User: How does this 63-residue minibinder sit on its target, a NusG-like N-terminal domain-containing protein from Methylobacterium?

Target: MAQAAGEPNPVRWHAAVTNPGCELSVRDAMARRGVDTVLPMLRFWRVQNRKRIVAERPLMARVVLFGLDPSTQNVAGIYGLERIVRGASDRWAVLNQGEVQDLRMRILRGEFDATLRDSHPYIEVPPLIRHLVAIGALPYSATCTHSAAKRLGLKFKEVA

Starting design: MEEIRKKIEDAIDNLNDAQFPLMDIVQMLKEMGKSKTNKRKIKKLSKIMDKIYKAIWELDKLL

Predicted complex (target, then binder):
């Protein structure tokens, strides 16, 4: 008996809302279960004890994105996970995979990493962040183009 | 009215920036060990962070 044809990519992407300060621990708990995650980090230089060190903070307060194969994986019982964002149907909102991969590629090319450059470039708002605002996971101000760099918590020199 | 919007956005940015030191304090208290006092402080700080988060959303409605 041949197995039923599966979908090419059974993974669905969702947004988790964490308790305050739990973004990293929730991401790590998901990763330990083999669940794919996206948690953009602001990276920047900070001077401590006359030395320059790298500091990191979440780009999106209290939001962790995760990719789940519902037939084999779950995120139940993760400490610090408050809720999963629901859509209009009261089911878990499903994020567009292309927009998730766009955000991942932005992370990989260092758009949120001030340690890679001398000045802060103009950053276009990722389509996924616009969608997260539309479904109520992030405030509207997360889509304001000129304030996106400020929301990164990056205190760089501005581009001249 | 554009100047008012910029000041609201500045207030939101300042509140978001305040979250980071509070997150650092919570982590430091967790690393100091499990005491009744530290657990109480962590719980209170978490409530404060939640109030700041809610204030950000309320300010956001003015944009």
């Amino acid at each position: 008996m041949a197995q039923a044809a599966g979908e090419p990519n059974p993974v669905r992407w969702h947004a988790a809302v964490t308790n305050p300060g739990c973004e990293l621990s929730v991401r790590d708990a998901m990763a330990r279960r083999g669940v794919d995650t996206v948690l953009p980090m602001l990276r920047f230089w900070r001077v401590q004890n006359r030395k320059r060190i790298v500091a990191e903070r979440p780009l999106m307060a209290r939001v962790v994105l995760f990719g789940l194969d519902p037939s084999t994986q779950n995120v139940a019982g993760i400490y610090g996970l408050e809720r999963i964002v629901r859509g209009a149907s009261d089911r878990w909102a499903v994020l567009n995979q292309g927009e998730v991969q766009d955000l991942r590629m932005r992370i990989l090319r260092g758009e949120f990493d001030a340690t890679l450059r001398d000045s802060h470039p103009y950053i276009e708002v990722p389509p996924l962040i616009r969608h997260l605002v539309a479904i109520g996971a992030l405030p509207y101000s997360a889509t304001c183009t000129h304030s996106a760099a400020k929301r990164l918590g990056l205190k760089f020199k501005e581009v001249a | 009215m554009e100047e008012i919007r910029k000041k609201i956005e500045d207030a939101i940015d300042n509140l978001n920036d305040a979250q980071f030191p509070l997150m650092d304090i919570v982590q430091m208290l967790k690393e100091m060990g499990k005491s009744k006092t530290n657990k109480r402080k962590i719980k209170k700080l978490s409530k404060i962070m939640d109030k700041i988060y809610k204030a950000i959303w309320e300010l956001d409605k003015l944009l």

Advisor: All structures and binding effects here are computed, not measured. On the binder's first helix, D10 and D13 form salt bridges with target K150, I12 rests on target S141, and F20 and D24 meet target R57. On the second, M49 touches target P20, D50 and Y53 engage target R62, and W57 covers the target's G136–P139 loop. Binder D60 hydrogen-bonds to target Y140 and S141, which the terminal L63 also touches.

User: Is the binder predicted to be worse after swapping in N16H and F20D?

Advisor: No, it is predicted to bind about the same. Binder position 16 only grazes the target either way, while D20 trades packing against target R57 for a salt bridge, perhaps an even exchange. The start remains the working design.

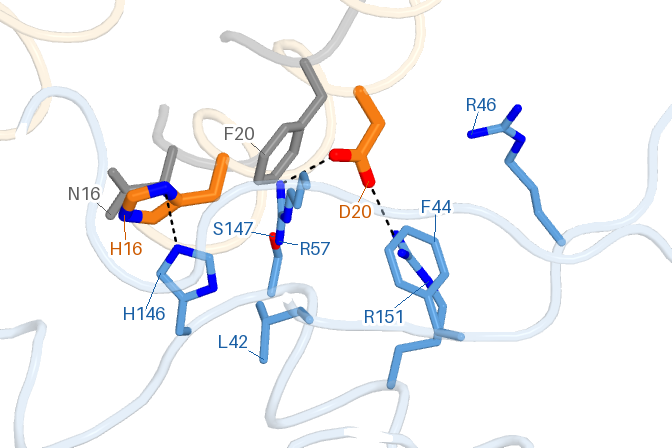
N16H and F20D near target R57 and S147, with old side chains gray, new ones orange and target residues blue. Dashes in these pictures mark polar contacts in a single prediction; the text goes by what most predictions agree on, which may be fewer bonds.

User: Would you expect N16D alone to loosen the hold?

Advisor: No, the modelled hold is essentially unchanged. Binder N16 only brushes target R151, and the aspartate finds no lasting partner. The swap is not kept.

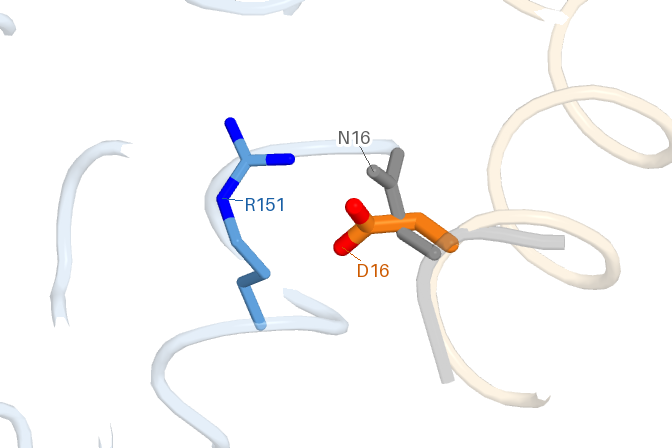
N16D beside target R151.

User: Assume L63S is introduced. Is binding predicted to drop?

Advisor: Yes, it is predicted to drop. The leucine lies against target Y140 and S141, and a small polar serine probably cannot replace that packing, though the variant cannot be placed reliably.

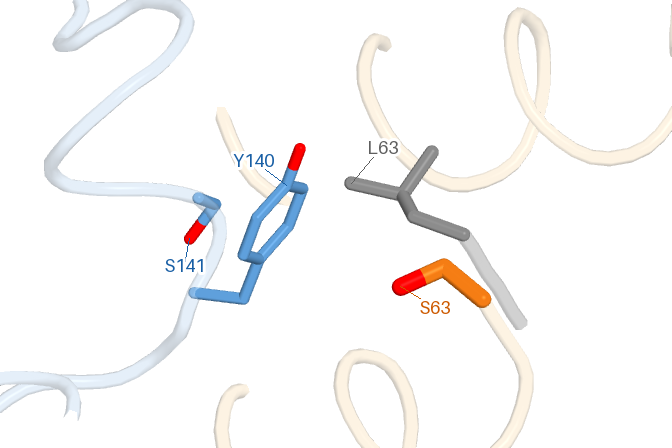
L63S beside target Y140 and S141.

User: Would Y53E be preferred over the working design?

Advisor: No, the working design is predicted to bind better. Binder Y53 leans on target R62. Glutamate could in principle pair with that arginine, but no dependable pose emerges, suggesting that the ring matters more than opposite charge.

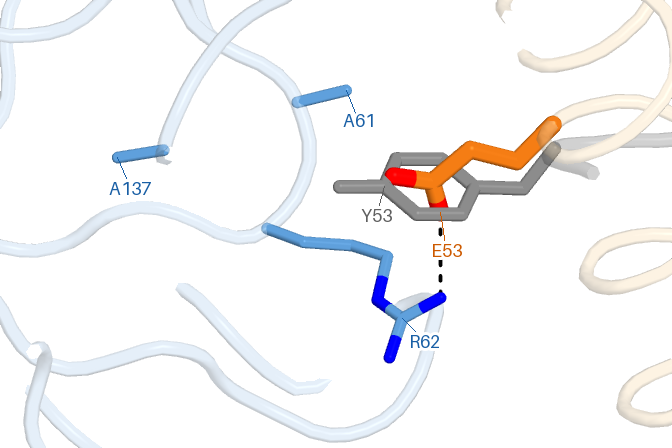
Y53E near target A61, R62 and A137.

User: Is the binder expected to be worse after D10I and F20Q?

Advisor: Yes, it is expected to bind worse. The swaps remove the charge that pairs with target K150 and the ring lying on target R57. The variant's placement is uncertain, and either loss could be responsible.

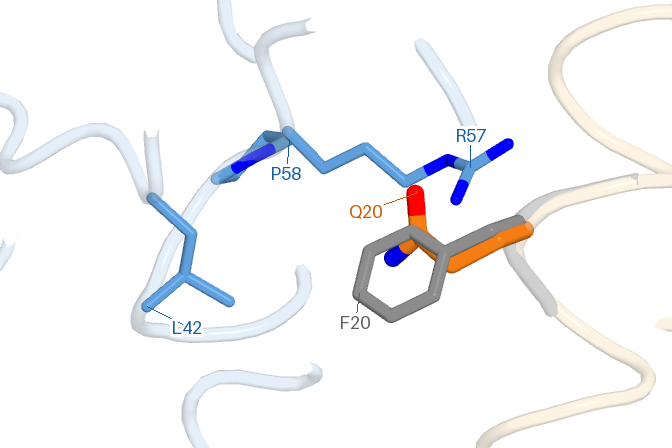
F20Q, laid onto the earlier design's pose, near target L42, R57 and P58.

User: Would you expect W57N with D60S to loosen the hold?

Advisor: Yes, the predicted hold loosens. No trustworthy pose shows the new contacts, but asparagine likely covers less of the target's G136–P139 loop, and serine may not reach the backbone of target Y140 and S141 as aspartate does.

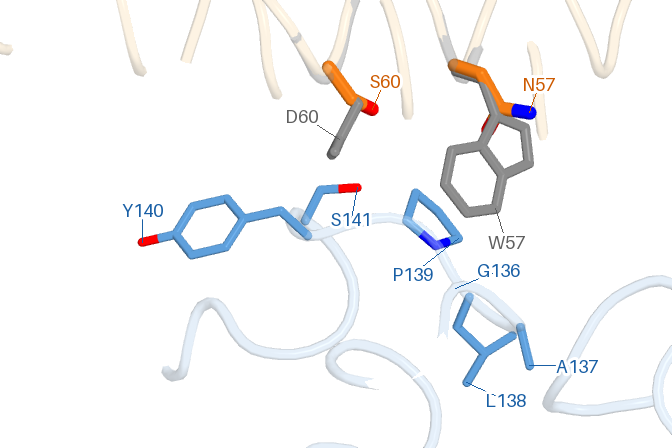
W57N and D60S, laid onto the earlier design's pose, along target G136–S141.

User: Suppose E9Q and D60E go in. Does predicted binding fall?

Advisor: Yes, it is predicted to fall. Binder E9 hardly reaches target C144, whereas D60 hydrogen-bonds to target Y140 and S141. Glutamate's extra length may spoil that geometry, but the pose is unresolved and neither swap is isolated.

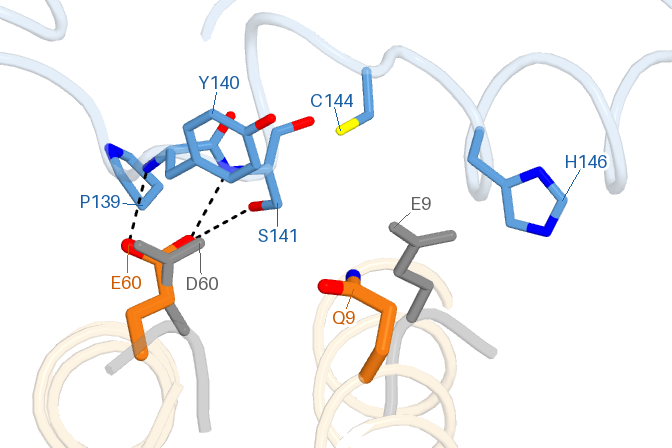
E9Q and D60E with target Y140, S141 and C144.

User: Would a variant with D24R and L63E be preferred?

Advisor: No, the prediction favors the working design. D24R turns the salt-bridge partner of target R57 into a like charge, and L63E puts an acid where leucine meets target Y140. Either could hurt, and there is no reliable structure to consult.

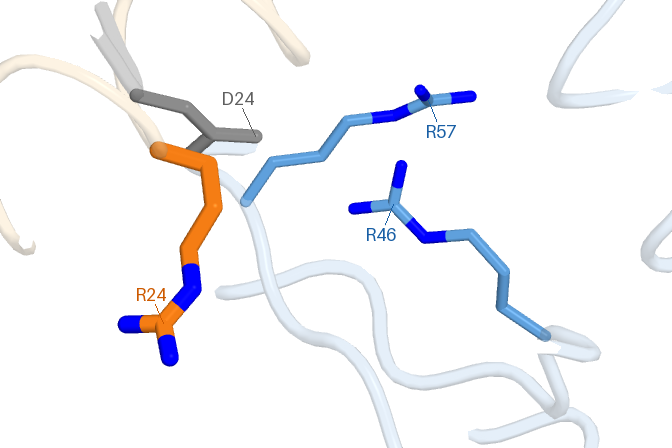
D24R near target R46 and R57.

User: Is the binder predicted to be worse after M23W?

Advisor: No, it is predicted to bind far better. On the first helix, methionine only skims target G21, E23 and P58. Tryptophan nestles against target L24, M41, R57 and P58 and hydrogen-bonds to target E23. Binder Q27 and K30 also gain hydrogen bonds to the backbone of target G21. The broad ring apparently fills an underused, partly hydrophobic site while offering a hydrogen-bond donor. This becomes the working design.

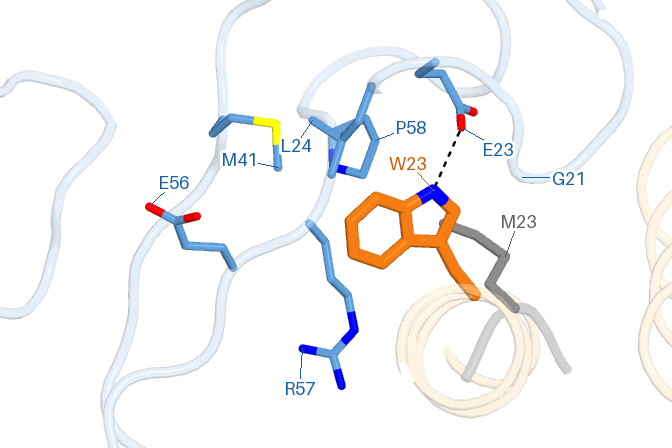
M23W among target E23, L24, M41, R57 and P58.

User: Would you expect D13S to weaken its grip?

Advisor: No, the computed grip is about the same. Binder D13 now touches target S147 and K150, hydrogen-bonding to the former, while serine merely grazes target R151. Those contacts seem dispensable, but the working design keeps D13.

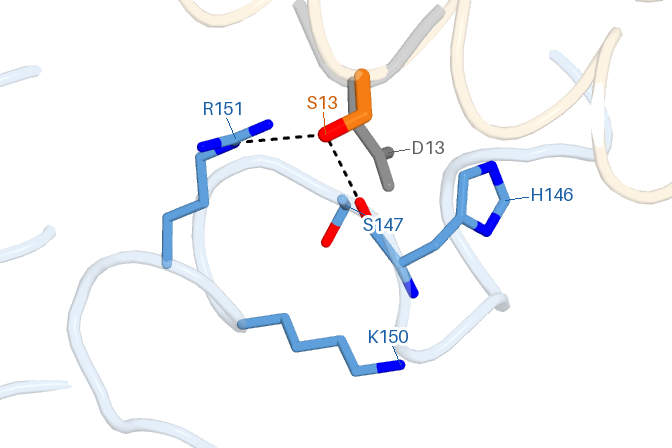
D13S near target S147, K150 and R151.

User: Assume N16D and P21S are introduced together. Is binding predicted to drop?

Advisor: No, it is predicted to rise. Binder position 16 goes from resting on target R151 to a salt bridge with target R57, and binder F20 gains packing against target P58 and A61. Binder position 21 has no stable contact either way, though removing a proline may relax the first helix. Since N16D alone changes little in the starting design, the gain could depend on S21, on W23 being present, or on the combination. Both swaps are carried forward.

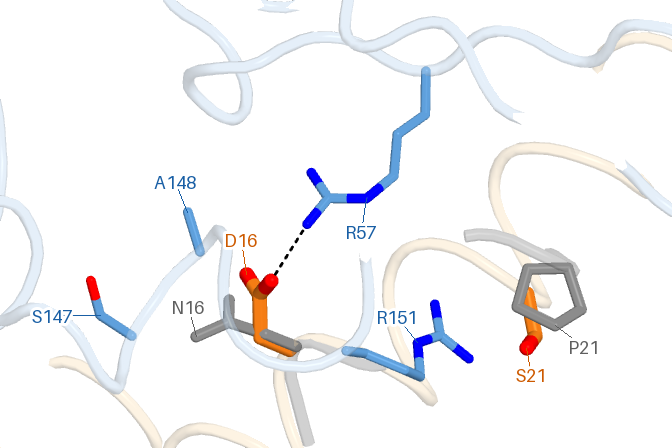
N16D and P21S with target R57 and R151.

User: Would D13W be preferred over this working design?

Advisor: No, neither is predicted to bind better. Tryptophan lies against target S147, K150 and R151, in a region the aspartate now scarcely touches. The added contact brings no evident benefit, so D13 stays.

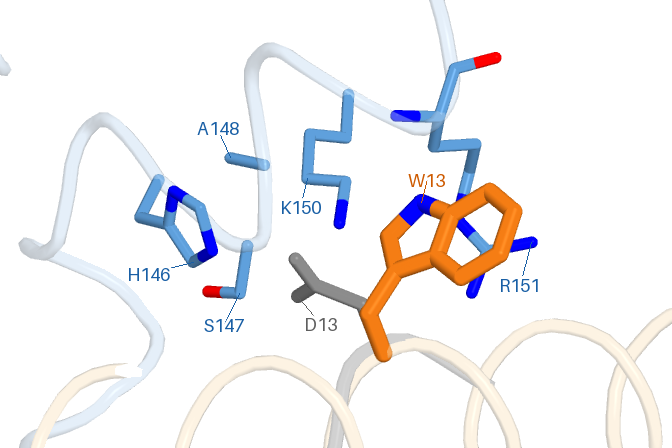
D13W beside target S147, K150 and R151.

User: Is the binder expected to be worse after W23M?

Advisor: Yes, it is expected to bind far worse. Methionine reaches target G21 and P58 but gives up target E23, L24, M41 and R57, and binder Q27 and K30 lose their bonds to target G21. This suggests that tryptophan also seats the neighboring stretch of helix.

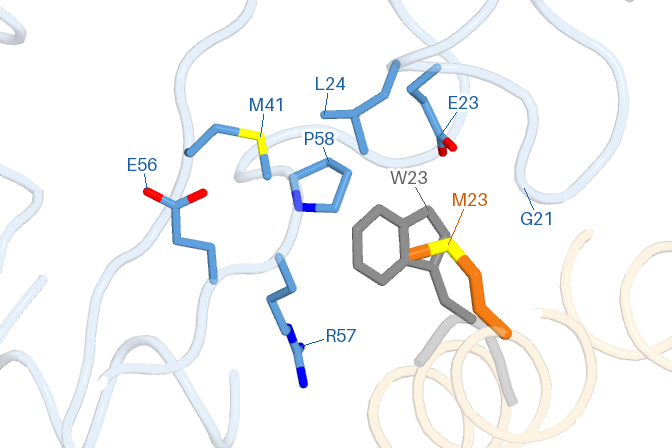
W23M among target G21, E23, L24, M41 and P58.

User: Would you expect W57N with D60E to loosen the hold?

Advisor: Yes, the modelled hold loosens greatly. Binder N57 just brushes target P139 instead of covering the loop. E60 keeps a hydrogen bond to the backbone of target Y140 but none to target S141, which binder I12 also leaves. Both swaps may contribute.

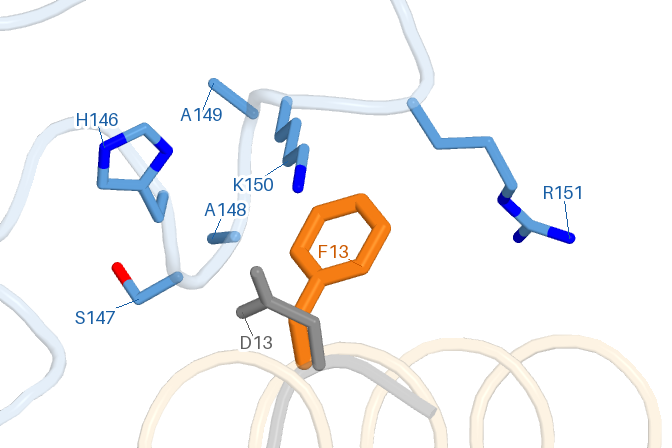
D13F, laid onto the earlier design's pose, near target S147, K150 and R151.

User: Suppose D13F and Y53A go in. Does predicted binding fall?

Advisor: Yes, it is predicted to fall sharply, and the variant has no dependable pose. Alanine removes the ring lying against target A61 and R62. Binder position 13 tolerates serine and tryptophan, so Y53A is the likelier cause, although it is not isolated.

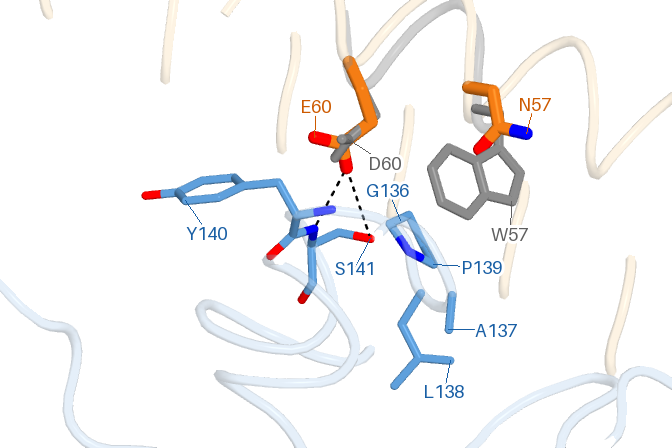
W57N and D60E along target G136–S141.

User: Would W23T with D50W be preferred?

Advisor: No, the working design is predicted to bind far better. Threonine touches only target G21, and binder W50 replaces the salt bridge to target R62 with packing against target N19, P20 and R62. The binder shifts: its D13 gains a salt bridge to target R151, but its F20 leaves target P58 and A61, and its D24 loses target R46. Losing W23 could explain much of this, so the effect of D50W remains unclear.

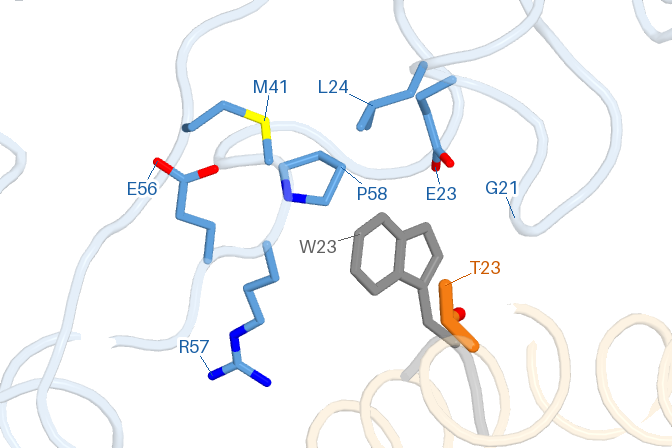
W23T among target G21, E23, L24, M41 and P58.

User: Which design comes out best?

Advisor: The one carrying N16D, P21S and M23W, which is predicted to bind far better than the start and has a confidently modelled interface.

Final design: MEEIRKKIEDAIDNLDDAQFSLWDIVQMLKEMGKSKTNKRKIKKLSKIMDKIYKAIWELDKLL

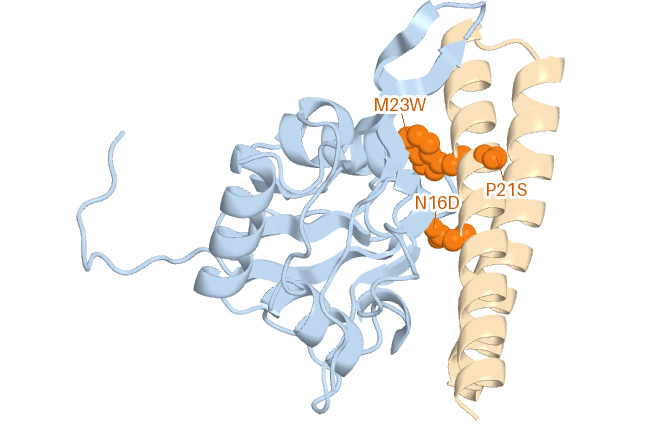
The whole final complex, with the target pale blue, the binder pale orange and the N16D, P21S and M23W side chains as orange spheres.

User: What does this target want from a binder?

Advisor: Most clearly, the predictions favor tryptophan at binder position 23, packed against target L24, M41, R57 and P58 and hydrogen-bonded to target E23. They also favor an aromatic Y53 against target R62 and a hydrophobic L63 against target Y140. Paired swaps support keeping the broad W57 over the target's G136–P139 loop and the short, acidic D60 at target Y140 and S141.

In the best design, binder D16, D24 and D50 pair with target R57, R46 and R62, and serine replaces proline at binder position 21, though their separate contributions are unresolved. Binder position 13 appears permissive.

The predictions argue against shrinking the aromatics at binder positions 23, 53 and 57, making L63 polar and, less certainly, resizing D60 or reversing the charge of D24.